Researcher: The surface this nanobody covers is a patch of strands, glycine-rich loops and a helix on an Imm27 family immunity protein from Rufibacter sediminis. Numbering is sequential along each chain, with no antibody scheme.

The target: MRSLYKISLSGRMKLKKEEKELIGHWRVDGMLMKLDDVSQRIKELTESHLLKIATDESGWKVLYKDQEDGRFWELVYSESQMHGGGAPTLVHLSEAEAKESYMVVS

The starting nanobody: QVQLVESGGGLVQPGGSLRLSCAASRSISRFLLMGWYRQAPGKERESVASHFIGGGTWYADSVKGRFTISRDNAKNTVYLQMNSLKPEDTAVYYCTTEEPHQWDLSWGQGTQVTVSS

Backbone model:
């Protein structure tokens, strides 16, 4: 009757080799405006799987590293109306791109 | 935590208009979403209007064409212009926001709108 616990996370908390971009959207779910399932996966990945490396100067973008395969990932928020504006996107960066965007901020 | 203060609610006759305001305690320029939700007695909470950082807007079908969401970045305020009000619009209206990296909505305390003769 009363349950204070949800089933915990599954083993799906990994990024596949072929994935290069996760794009979240705002959507209506029932009667409420909510972030979609991809957005929730991005949240979970950034909170428990990916290692935070740096934030850009603006505070809008955050660089993460997947320590299982060494890939870099950048969390950004869409400003495009086509994506619902303000929904999260997690995008792969090459090592060179990550170093250029985050390591030359001195 | 951002603080949101709603105002502009009240009693109005059917067909009338009200303008709700939501003042934020800090700059709204970075808010990913600013929106209005409402809840009538005995009913589930529902999203009414949303203003996304990119400029897009969304309206529930029940209010489309009658309500307009807008914002004034200089005043850190979002507005809901409500025209052609109907008794079914009677509810407590809540302002909400989402900020980057917070993953949670912030909510105001609500303002009562009552549409009756």
């Amino acid at each position: 009757m009363r349950s204070l616990y949800k089933i915990s996370l599954s083993g799906r908390m990994k990024l596949k080799k072929e994935e290069k971009e996760l794009i979240g959207h705002w959507r209506v779910d029932g009667m409420l405006m909510k972030l979609d399932d991809v957005s929730q996966r991005i949240k979970e990945l950034t909170e428990s799987h990916l290692l935070k490396i740096a934030t850009d100067e603006s505070g809008w973008k955050v660089l993460y590293k997947d320590q299982e395969d060494g890939r870099f990932w950048e969390l950004v928020y869409s400003e495009s109306q086509m994506h619902g504006g303000g929904a999260p996107t997690l995008v792969h960066l090459s090592e060179a791109e990550a170093k250029e965007s985050y390591m030359v901020v001195s | 935590q951002v603080q949101l203060v709603e105002s502009g609610g009240g009693l109005v006759q059917p067909g009338g208009s009200l303008r709700l305001s939501c003042a934020a305690s800090r700059s709204i320029s970075r808010f990913l979403l600013m929106g209005w939700y409402r809840q009538a007695p005995g009913k589930e909470r529902e999203s009414v209007a949303s203003h996304f950082i990119g400029g897009g807007t969304w309206y529930a079908d029940s209010v489309k064409g009658r309500f307009t969401i807008s914002r004034d970045n200089a005043k850190n305020t979002v507005y809901l212009q409500m025209n052609s009000l109907k008794p079914e619009d009677t509810a407590v209206y809540y302002c909400t926001t989402e900020e980057p990296h917070q993953w949670d909505l912030s909510w105001g305390q609500g303002t009562q709108v009552t549409v009756s003769s």

Where do they meet?

Modeller: The binder's L33, F52 and E98 surround target W26, while R30, L32, I53 and P100 gather at target W60. Binder H101 lies against target Y77, and W103 reaches the helix at target K43. Every structure and binding effect here is computed, not measured.

Researcher: Does the binder mutant G54D/E98L leave binding intact?

Modeller: Yes, and it is predicted to improve it. In CDR2, D54 trades a backbone hydrogen bond to target Q81 for a bond to the G85 backbone, while binder F52 loses touch with G85. In CDR3, L98 keeps the contact with target W26, and leucine plausibly suits that ring better than charged glutamate. Either could be responsible, and both enter the current lead.

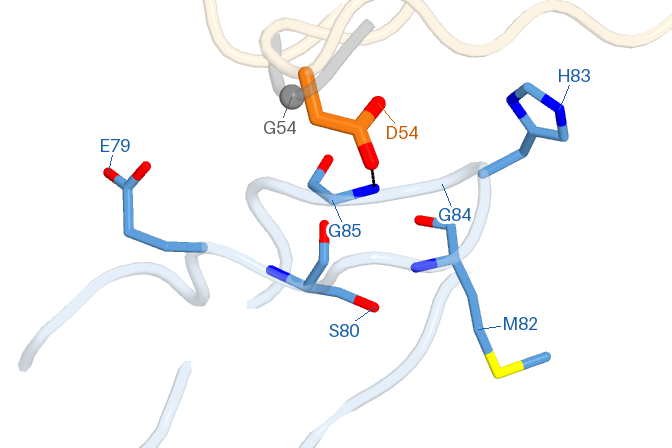
G54D near target G84 and G85, with the old side chain gray, the new one orange and target residues blue. These views use one predicted model apiece and draw its polar contacts as dashes; the discussion ignores those that don't recur across predictions.

Researcher: Does I53T/D54E/L98S weaken or strengthen the grip?

Modeller: It weakens the predicted grip greatly. T53 loses isoleucine's contact with target W60, and E54 shifts to target E79 and the G86 backbone. S98 still meets W26. Smaller, polar side chains probably cover the two tryptophans poorly, and E54 may be repelled by E79.

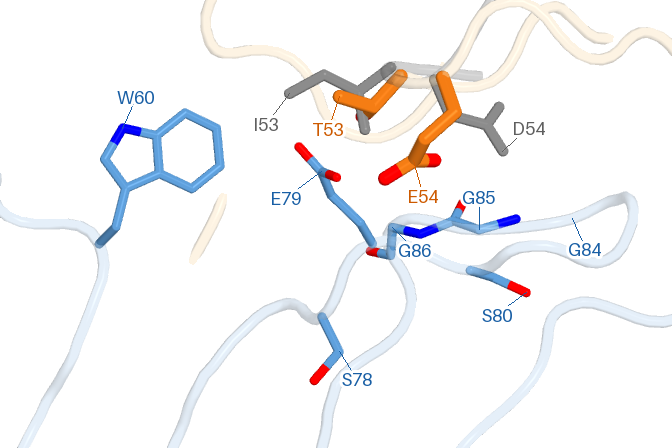
D54E and I53T with target W60, E79 and G86.

Researcher: Does L33V/D54Q bind less or more avidly than the current lead?

Modeller: About equally, by prediction, so the lead stays. V33 in CDR1 still rests against target W26, and Q54 moves from G85 to a backbone hydrogen bond with G84. Aspartate's charge appears dispensable at 54.

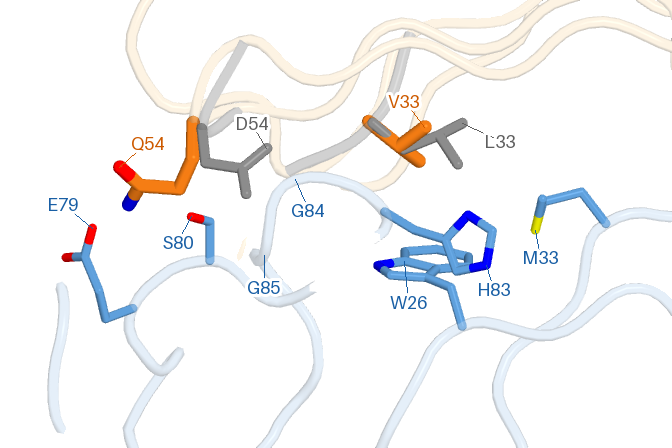
D54Q and L33V with target W26, G84 and G85.

Researcher: Does D54E/W58V tighten or loosen the modelled complex?

Modeller: It loosens it severely, leaving no reliable placement for the binder. In the lead, W58 of CDR2 covers target V28 and M33, a greasy strand surface that valine may be too small to span. D54E could also contribute.

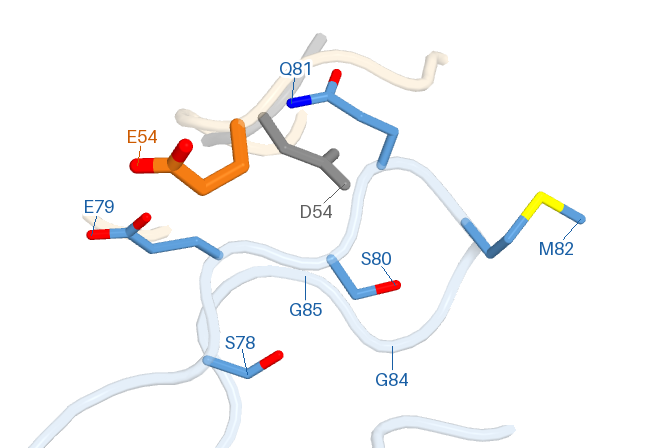
D54E near target E79, G84 and G85.

Researcher: Is F52W/L98Y a gain-of-binding mutant?

Modeller: No, it is predicted to lose heavily, and its position is uncertain. The lead's F52 fits among target W26, M33 and G84, and L98 also touches W26. Larger rings may crowd that space, though there are no trustworthy new contacts to check.

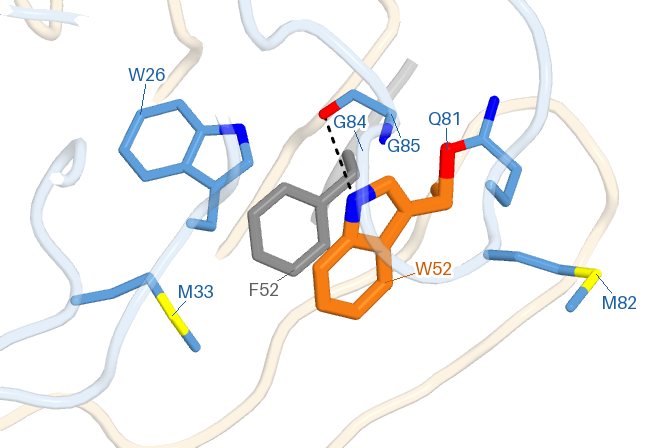
F52W with target W26, M33 and G84.

Researcher: Does binding survive L32G/P100V?

Modeller: It is expected to suffer badly. Binder L32 nestles against target W60, Y77 and G86, whereas glycine only grazes W26, G85 and G86. V100 keeps proline's contacts with W60 and Y77. I suspect the hollow left by leucine, though losing proline may also relax CDR3.

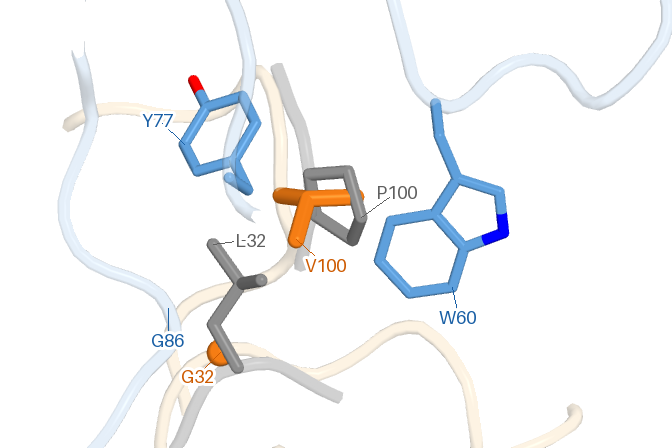
L32G and P100V with target W60, Y77 and G86.

Researcher: Is the grip weaker or stronger with F52S/P100F?

Modeller: Much weaker in the prediction, with no dependable binding arrangement. Serine cannot supply phenylalanine's broad surface against target W26 and M33, and F100 may be too bulky where proline meets W60 and Y77. Both explanations are inferences from the lead.

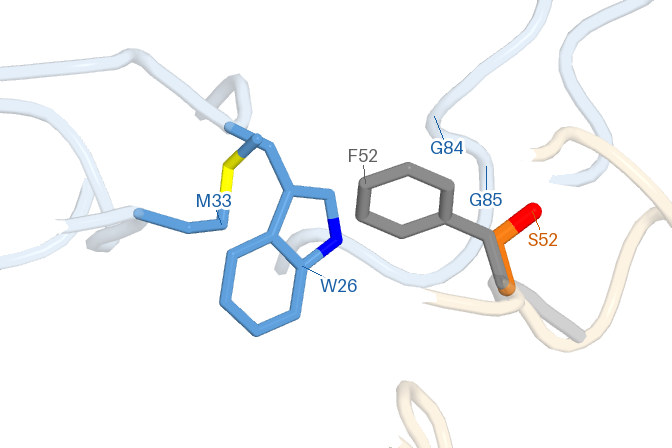
F52S, laid onto the earlier design's pose, with target W26, M33 and G84.

Researcher: How avidly does F52S/W58Y/W103E bind beside the current lead?

Modeller: Far less avidly, the model suggests, and again it cannot place the binder convincingly. The lead's W103, in CDR3, lies against target L35, I42, K43 and P88, a largely nonpolar surface that probably suits glutamate poorly despite the lysine. The rings facing target M33 are also removed or shrunk, so the cause is unresolved.

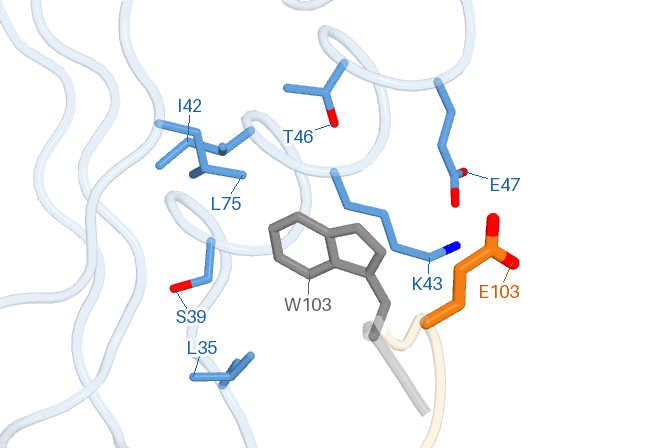
W103E, laid onto the earlier design's pose, with target L35, I42 and K43.

Researcher: Is the complex tighter or looser with T57Y/L98Q/W103F?

Modeller: The computed complex is much looser. F103 keeps target K43 and P88 but no longer reaches L35 and I42. Q98 stays against W26 with a more polar group, and neither residue at 57 engages the target consistently. Reduced hydrophobic coverage is a likely cause.

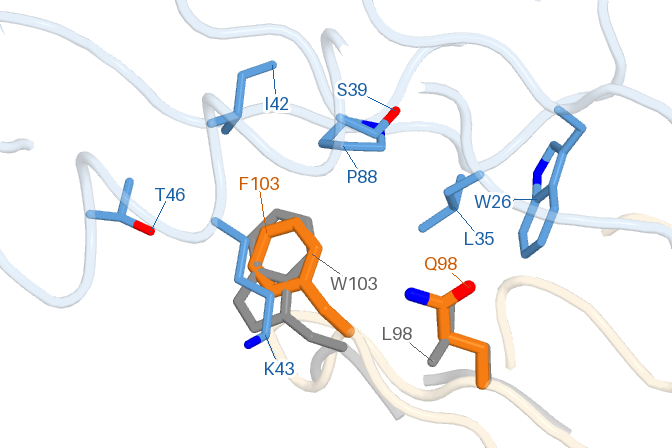
W103F and L98Q with target W26, L35, I42, K43 and P88.

Researcher: Does L32F/L33K/P100R count as a gain of binding?

Modeller: No, it is a large predicted loss. F32 keeps leucine's partners, and K33 brings a charge beside target W26. R100 stays on W60 and bonds to the G59 backbone but leaves Y77. Binder R30 and H101 also lose hydrogen bonds, to target S58 and Y77 respectively. The added bulk and charge may unsettle neighbouring contacts.

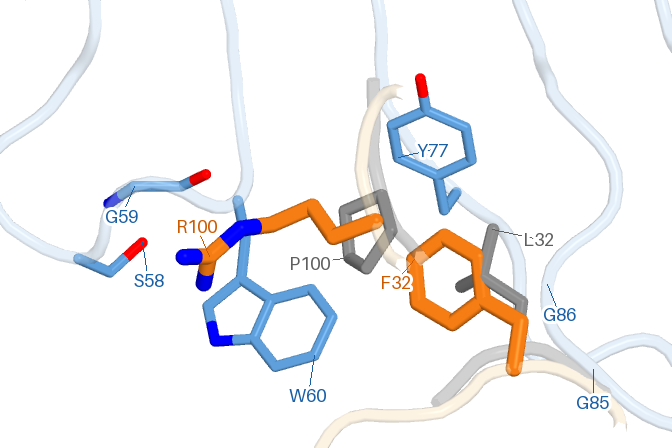
L32F and P100R with target G59, W60 and Y77.

Researcher: Does D54G/H101F preserve binding?

Modeller: Yes, and predicted binding improves. H101 touches target V62 and bonds to the G59 backbone. F101 gives up that bond but spreads across G59, W60, K61, V62, L75 and Y77, keeping the backbone hydrogen bond to Y77. This largely nonpolar recess seems to suit phenylalanine. The restored G54 bonds to target Q81 again, and binder R30 loses its bond to S58. The pair is carried forward, with L98 retained.

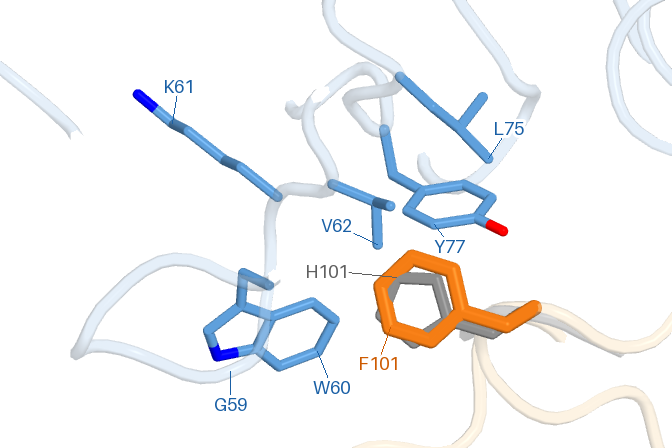
H101F with target G59, W60, K61, V62, L75 and Y77.

Researcher: Does R30V/I53V/F101K weaken or strengthen the hold?

Modeller: It weakens the modelled hold sharply. K101 retains only target V62 and the backbone bond to Y77, and brings a positive charge near K61. V30 and V53 both still touch W60, but arginine's bond to the G59 backbone disappears. Binder L32 gains contact with W60, apparently too little to compensate.

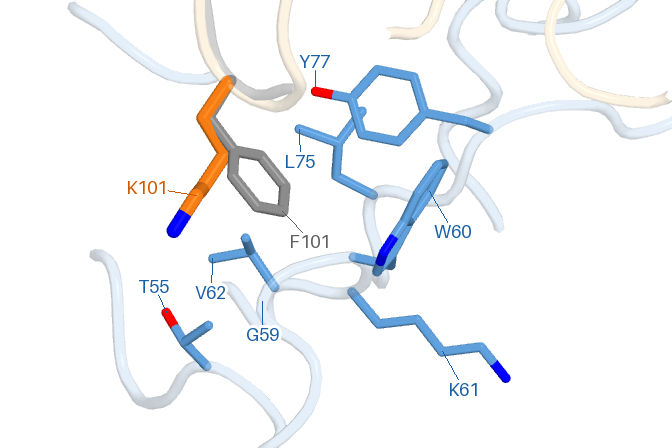
F101K with target W60, K61, V62, L75 and Y77.

Researcher: Is R30Q/G54S a less or more avid binder?

Modeller: Less avid, as predicted. Q30 remains against target W60 without the bond to G59. S54 loses the backbone bond to Q81 and merely brushes that loop. Either missing hydrogen bond could matter.

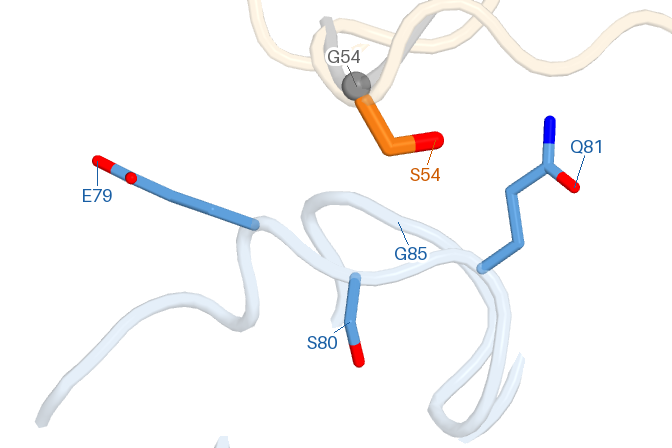
G54S with target E79, S80, Q81 and G85.

Researcher: Does R30G/I53T/G56T tighten or loosen the complex?

Modeller: It loosens the predicted complex considerably. G30 loses the bond to target G59 and hardly reaches W60, while T53 leaves W60 for G85. Position 56 only skims Q81 either way. Uncovering W60 from two sides is the likeliest explanation.

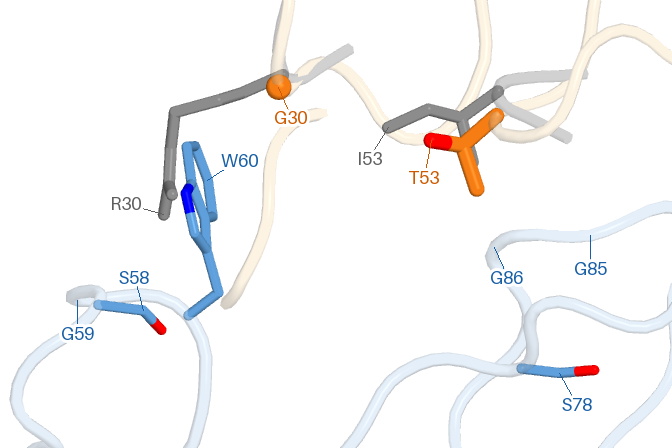
I53T and R30G with target G59, W60 and G85.

Researcher: Should L33I/G56S/L105F be considered a gain of binding?

Modeller: Yes, a predicted gain, and it becomes the current lead. I33 keeps the contact with target W26, and F105 in CDR3 now reaches that ring, where leucine had no lasting partner. S56 just grazes G84. Fuller enclosure of W26 is a plausible reason, though no substitution is isolated.

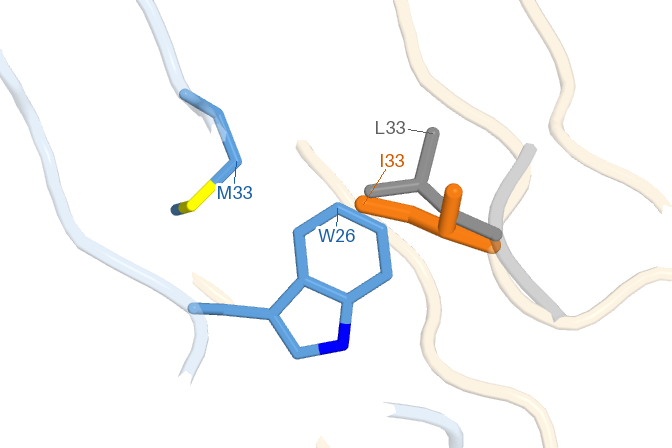
L33I with target W26 and M33.

Researcher: Does I33L/F101H/F105L leave binding intact?

Modeller: No, it impairs predicted binding. L33 still touches target W26, but L105 does not. H101 forms hydrogen bonds to G59, W60 and Y77 while losing contact with K61 and L75. Binder R30 regains its bond to S58, and L32 touches W60. The extra polar contacts apparently do not repay the lost phenylalanine surfaces.

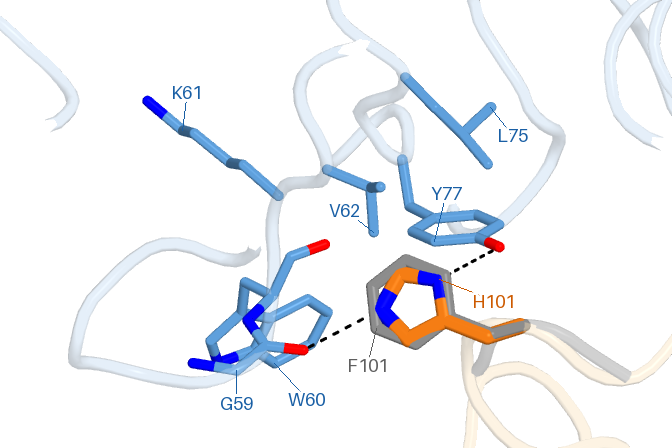
F101H with target G59, W60, K61, L75 and Y77.

Researcher: Which design comes out best overall?

Modeller: The one carrying L33I/G56S/E98L/H101F/L105F. Its modelled interface is confident, and it is predicted to bind far better than the start.

Its sequence: QVQLVESGGGLVQPGGSLRLSCAASRSISRFLIMGWYRQAPGKERESVASHFIGGSTWYADSVKGRFTISRDNAKNTVYLQMNSLKPEDTAVYYCTTLEPFQWDFSWGQGTQVTVSS

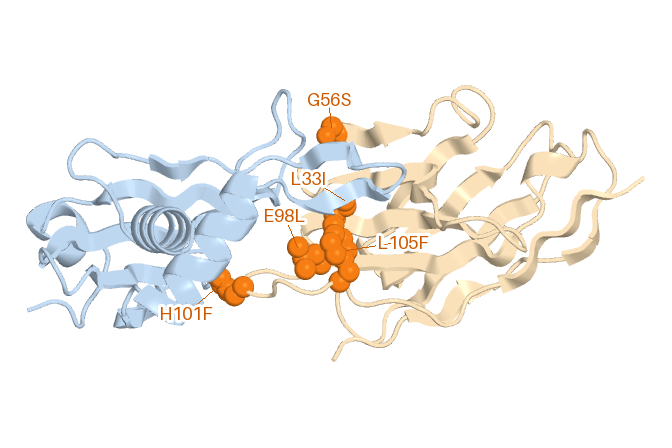
The final complex, with the target pale blue, the binder pale orange and side chains that differ from the start as orange spheres.

Researcher: What does this target want from a binder?

Modeller: The predictions favor close hydrophobic coverage of its two tryptophans. Target W26 is best served by aliphatic residues at binder 33 and 98 and phenylalanines at 52 and 105. Around target W60 and Y77, they favor R30, L32, I53, a compact P100 and phenylalanine at 101. Binder W58 covers target V28 and M33, and W103 spans L35, I42, K43 and P88. The framework's S47 keeps hydrogen bonds to the target backbone at M31 and M33, while position 54 accepts glycine, aspartate or glutamine in the settings tried.

They disfavor shrinking these anchors, putting charged or small polar groups on the nonpolar patches, and adding bulk at 52, 98 or 100. Because the substitutions come in combinations, each single-position preference remains an inference.